The starting design was a 64-residue minibinder that laid two helices and an N-terminal loop against a mostly helical surface of a bacterial gamma-glutamylcyclotransferase.

Target sequence: MSESLLYYLAYGSNLHPVRLRERVPSAELLDVVELKHYRLAFQKRGQDGSSKCNMARTGEASDGVYGAIYQIDSTHKSILDRFEGNGYHDSQLTVEFHGQEYSCLTYLAQPSYIQNSLKPFHWYKELIVLGARHLRFPDAYVRSIESIESVDDPDEERQIQHQSLIARILQYSSS

Starting design: MPPPNFTPEEKEILKAAYRAYNAGRHAVKRSTLSPDEKDEANRDLRLKLAEVVIPVEEVEEARR

A model of the two together, with the target as the first chain:
């Protein structure tokens, strides 16, 4: 039905195509980009007591966040909205790739959900690192994410679900 | 691909494996290993976890 495409910029746990396609089957990876003047920060308060990531605008030319541009069916935006959940707002960013500018959807933390004292769950950080390595983000960038302190998820059911996904991601990368 | 629907027995196997994985990660973090040795140890822990998780997932997938 929809003729229009939605360009989605993933920069966190949706980076790996296995993860994103479980939620949004229409997702197709188009390119990898750097968004200058932003820093990745684990500062968005999750309902589960952990932090999720945000692209924090710093304005500094030396700051950058790497992301993946996915093409998705525009009718699937509501699926993304549901999975991002409370505390993010959608935003449109102009992103250049393949010599053209595109308006890309991304999700940024609402100011009232910024809490810098929280830590991410280890599985959440693992999802980001595995996605970034699959997409061949610079090693120094990936290692900076690996260095962020994380905590174990006390909810064993949630940990099972995400570690099962991580196992599938590892099988995808090794094929 | 739909998320897996593990049986209670499968969940207990996975929970035990994840507890061992987490305990191993914490032991590596506290160790005197070099950064490169810690990276290798953590990779080995992840591979050991996968040796448990993958067969359990394959059994579940066959039921679908």

The binder's first helix covered the target's Ile160 and paired basic side chains with its Asp152, Glu156 and Glu157. The second helix ran along the target from Ser164 to Gln171 and also reached Glu126 and Arg143. Below, residues numbered above 100 are the target's and the rest are the binder's.

All structures were computed, and each substitution's effect was inferred from the modelled interface rather than measured.

In the first trial, Lys15Arg loosened the predicted grip on the target. Lys15, in the first helix, had lain against Ile160 and Glu156 and formed a salt bridge with Glu157. Arginine paired with Glu156 instead and left Ile160, as did nearby Lys11, so poorer cover of that hydrophobic residue may explain the loss. The starting design remained the baseline.

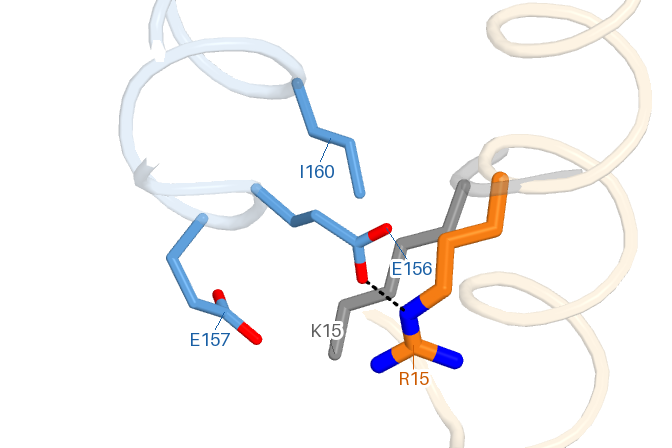
Lys15Arg beside Glu156, Glu157 and Ile160, with the old side chain gray, the new one orange and target residues blue. Each close-up shows one of several predicted models, with close polar atoms joined by dashes; the discussion ignores those that don't recur across predictions.

Arg19His was flagged as probably binding more loosely than the baseline. One turn along the helix, Arg19's salt bridge with Glu156 became a hydrogen bond, and Tyr21 lost its bond to Glu126. The shorter, mostly neutral histidine was presumably a poorer partner for this acidic patch.

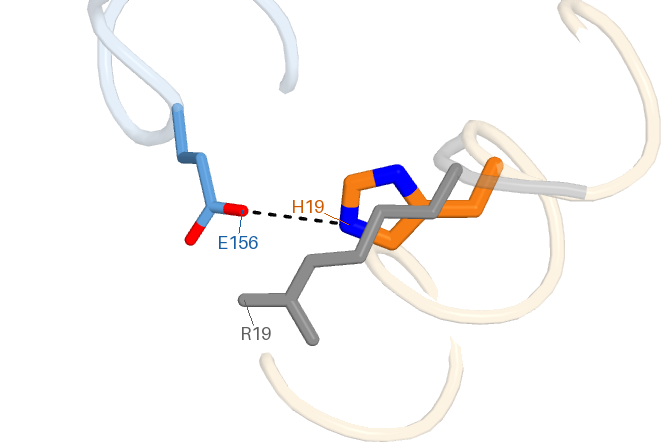
Arg19His beside the target's Glu156.

Relative to the baseline, Arg25Glu made the predicted interaction far weaker. Arg25, in the first helix, had rested on His122, hydrogen-bonded to it and paired with Asp152. The variant could not be placed reliably, so repulsion between glutamate and Asp152 was only a plausible explanation.

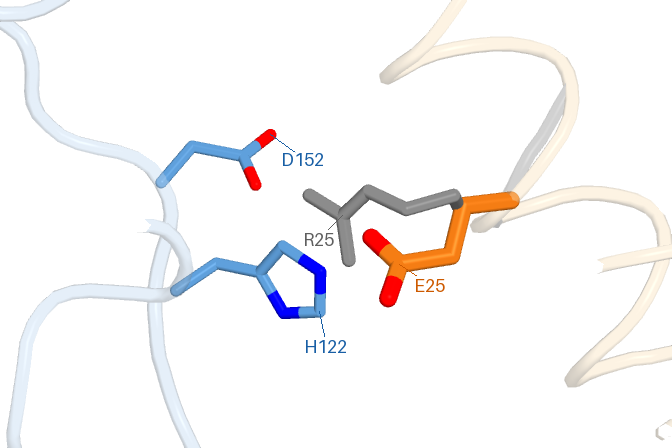
Arg25Glu near the target's His122 and Asp152, with the variant laid onto the earlier pose.

Modelling placed Glu57Met above the baseline. In the second helix, methionine kept glutamate's packing against Ser164 and Arg168 while giving up a hydrogen bond to the former and a salt bridge to the latter. A nonpolar side chain may have filled this spot at a lower cost in shedding water. This variant became the baseline.

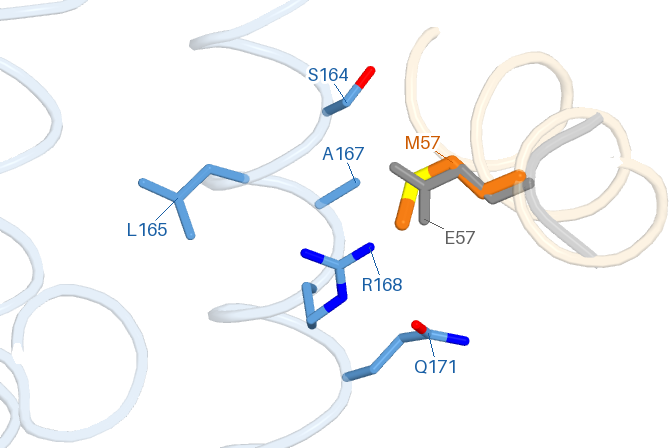
Glu57Met among the target's Ser164, Ala167, Arg168 and Gln171.

With Leu14Ala/Arg25Ile, predicted binding suffered. In the first helix, alanine gave up Leu14's packing against Ile160, though its backbone hydrogen-bonded to Gln163. Ile25 found no lasting partner in place of His122 and Asp152, and the binder shifted. Either substitution could have been responsible.

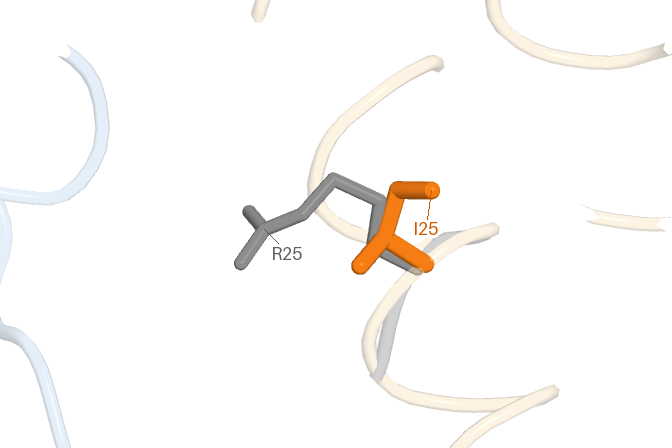
Arg25Ile, with the old binder laid onto the new pose and no target residue near enough to draw.

For Phe6Leu/Arg25Lys, computed binding deteriorated sharply against the baseline. In the N-terminal loop, leucine only grazed Ile160 and Ser164, where the larger phenylalanine had rested. Lys25 kept the positive charge but paired with Glu126 instead of Asp152, and in the shifted pose Leu14 left Ile160. The two effects could not be separated.

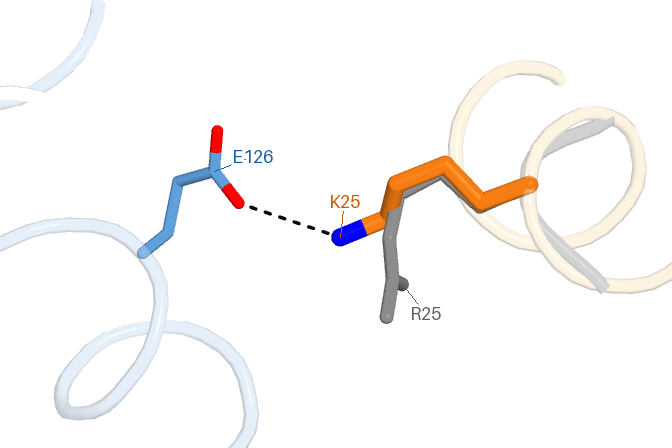
Arg25Lys near the target's Glu126, with the old binder laid onto the new pose.

The modelled grip of the Arg25Gln variant loosened greatly. Glutamine hydrogen-bonded to Glu126 in place of arginine's contacts with His122 and Asp152, and Asn22 also came away from Asp152. This single substitution suggested that polarity could not replace arginine's combination of reach, charge and a flat end group.

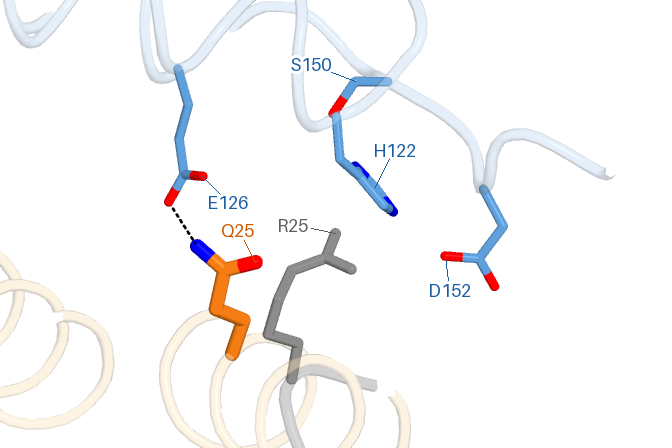
Arg25Gln among the target's His122, Glu126, Ser150 and Asp152.

Lys11Tyr was predicted to be about indistinguishable from the baseline. Early in the first helix, tyrosine lay against Glu157 and Ile160 as lysine had, trading the Glu157 salt bridge for a hydrogen bond to Gln161. The charge seemed dispensable when the packing survived, and Lys11 was retained.

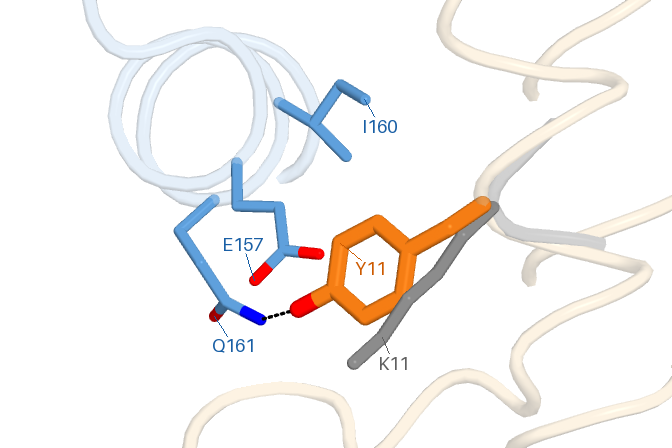
Lys11Tyr beside the target's Glu157, Ile160 and Gln161.

Compared with the baseline, Ile54Val/Glu61Gln made the computed interaction neither stronger nor weaker. Late in the second helix, the smaller valine still reached Gln171, while Gln61 lost glutamate's salt bridge with Arg168. That bridge apparently mattered little, unless the two changes offset each other. Neither was kept.

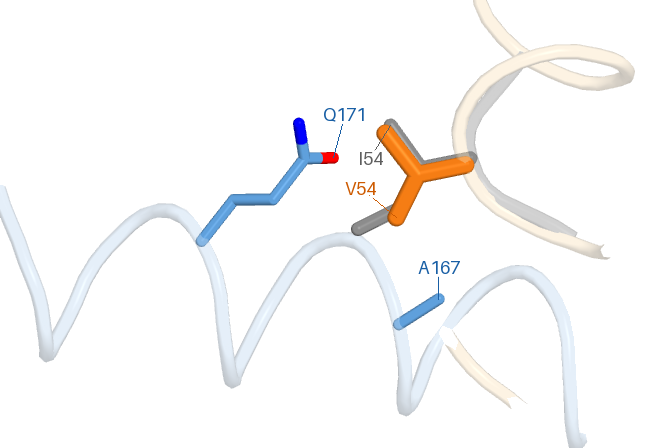
Ile54Val beside the target's Ala167 and Gln171.

The prediction for Asn22Gln was level with the baseline. Both amides rested against Asp152 from the first helix, suggesting room for the extra methylene but no benefit from it. Asn22 stayed.

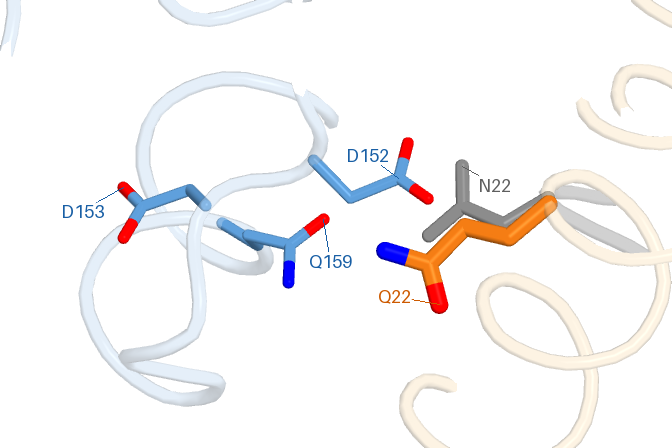
Asn22Gln near the target's Asp152, Asp153 and Gln159.

With Met57Ile, expected binding was essentially unaffected. The shorter, branched isoleucine touched Ser164 but no longer Arg168, and Val53 slipped off Ala167. This fitted the idea that position 57 suited a nonpolar residue without demanding one shape. Methionine was retained.

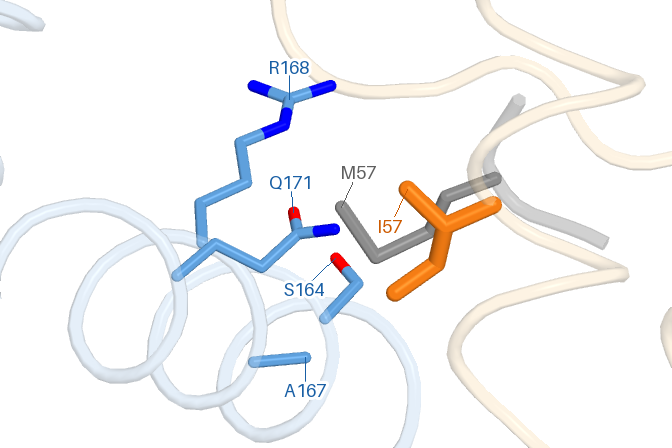
Met57Ile among the target's Ser164, Ala167, Arg168 and Gln171.

For Tyr21His/Asp39Arg, predicted binding improved over the baseline. In the first helix, His21 lost tyrosine's hydrogen bond to Glu126 and merely brushed His122. In the second, Arg39 exchanged aspartate's salt bridge with Arg143 for one with Glu146, and lay against Arg143 despite the like charges there and on Arg133. Elsewhere, Lys29 paired with Glu149, Arg46 met Leu130 and Leu49 met Gln163, while Arg25 lost its hydrogen bond to His122. The gains may have outweighed the losses, but neither substitution could be credited alone. Both entered the baseline.

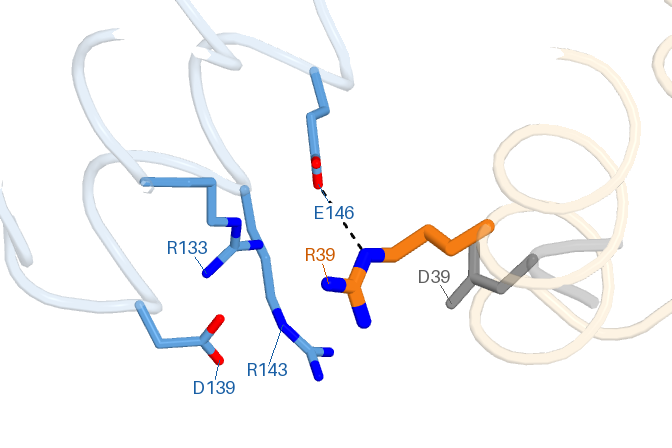
Asp39Arg among the target's Arg133, Asp139, Arg143 and Glu146.

Arg25Tyr loosened the predicted grip. The aromatic ring preserved the packing against His122, but a hydrogen bond to Ser150 replaced the salt bridge with Asp152. Contact with His122 was apparently not enough without that charge pair.

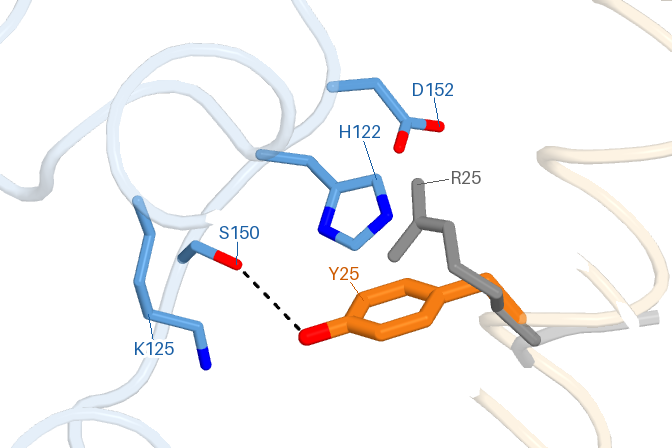
Arg25Tyr among the target's His122, Lys125, Ser150 and Asp152.

Lys11Arg came out as probably no different from the baseline in modelled binding. Arginine kept the salt bridge with Glu157 and the contact with Ile160, the latter shared by both lysine and tyrosine at this position. The substitution was not carried forward.

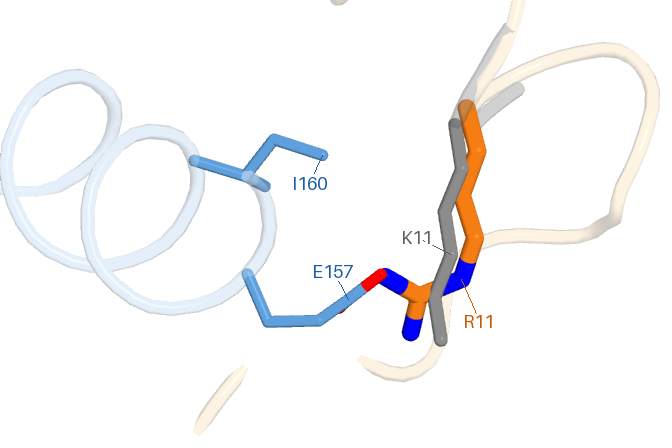
Lys11Arg beside the target's Glu157 and Ile160.

Relative to the baseline, Arg46Tyr made the computed interaction much weaker. From the second helix, Arg46 had paired with Glu126 while lying against Leu130 and Leu170. Tyrosine hydrogen-bonded to His122 and touched Gln163, Ile166, Ala167 and Leu170, but the binder shifted, taking Met1 off Arg168 and Phe6 off Ile160. Broader local packing seemingly could not repay the lost salt bridge and the displacement.

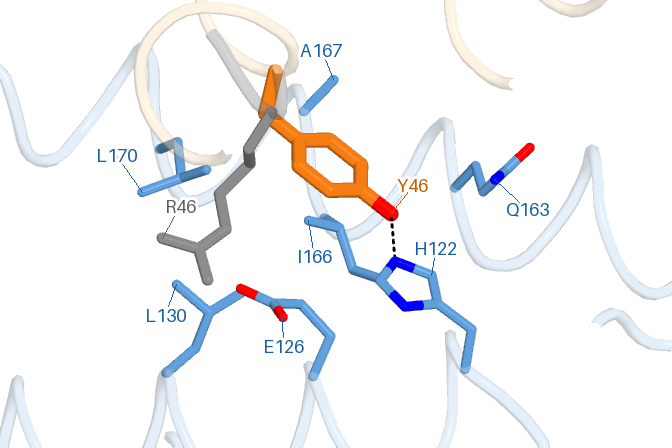
Arg46Tyr among the target's His122, Glu126, Leu130, Gln163 and Leu170.

Modelling put Tyr18Ile above the baseline. In the middle of the first helix, isoleucine met Gln159, Ile160 and Gln163 just as tyrosine had, so the contacts did not explain the gain. A compact aliphatic side chain may simply have fitted better. Ile18 joined the baseline.

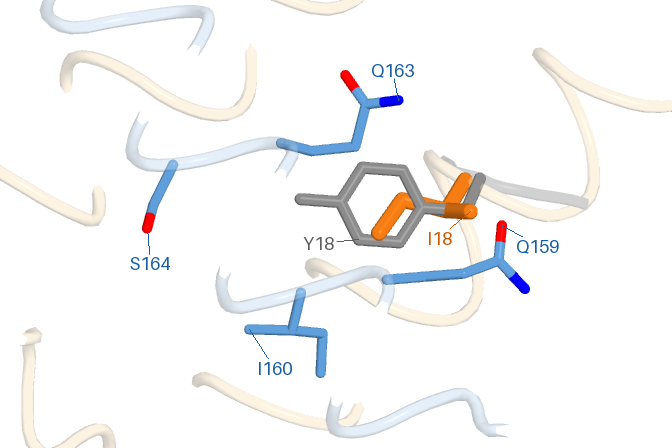
Tyr18Ile among the target's Gln159, Ile160, Gln163 and Ser164.

With Pro3Leu/Phe6His, predicted binding suffered. In the N-terminal loop, Pro3 had only skimmed Gln161, whereas Phe6 had rested on Ile160. Neither replacement held a steady contact, and Lys11 lost both Glu157 and Ile160. A more polar ring, a loop made more flexible by losing proline, or both could have been the cause.

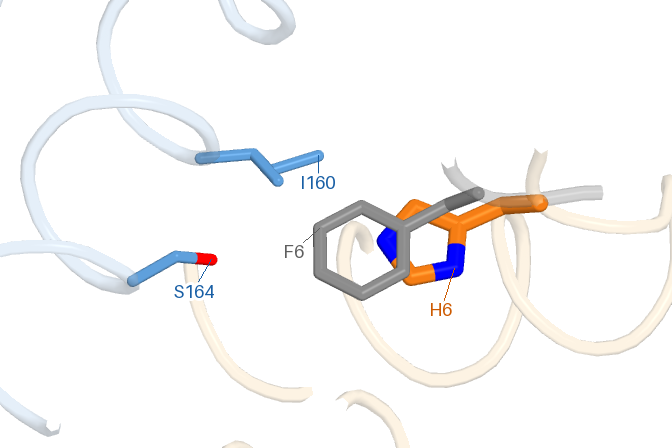
Phe6His near the target's Ile160 and Ser164.

The best design of the series carried Tyr18Ile/Tyr21His/Asp39Arg/Glu57Met. It was predicted to bind far better than the starting design, with a confidently modelled interface.

Final design: MPPPNFTPEEKEILKAAIRAHNAGRHAVKRSTLSPDEKREANRDLRLKLAEVVIPVMEVEEARR

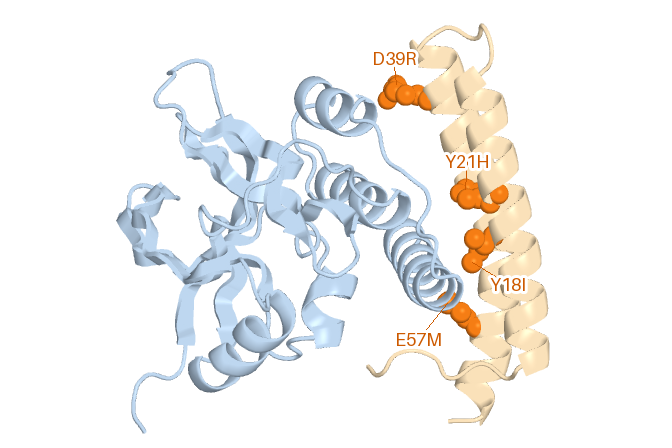
The final complex, with the target pale blue, the binder pale orange and side chains that differ from the start as orange spheres.

Overall, the predictions favored arginine at binder positions 25 and 46, the first against the target's His122 and Asp152 and the second paired with Glu126. Lys15 and Arg19 suited the acidic Glu156 and Glu157. Around Ile160, the preferred arrangement was a nonpolar cover of Phe6, Leu14 and Ile18, although Phe6 and Leu14 were only changed alongside other residues. Position 57 did best with methionine or isoleucine beside Ser164. His21 and Arg39 were supported only as a pair, and the bridge from Arg39 to Glu146 did not persist in the final model. Positions 11, 22, 54 and 61 tolerated the alternatives tried. The predictions argued against replacing Arg25 or Arg46, uncovering Ile160, or assuming that lysine and arginine are interchangeable everywhere.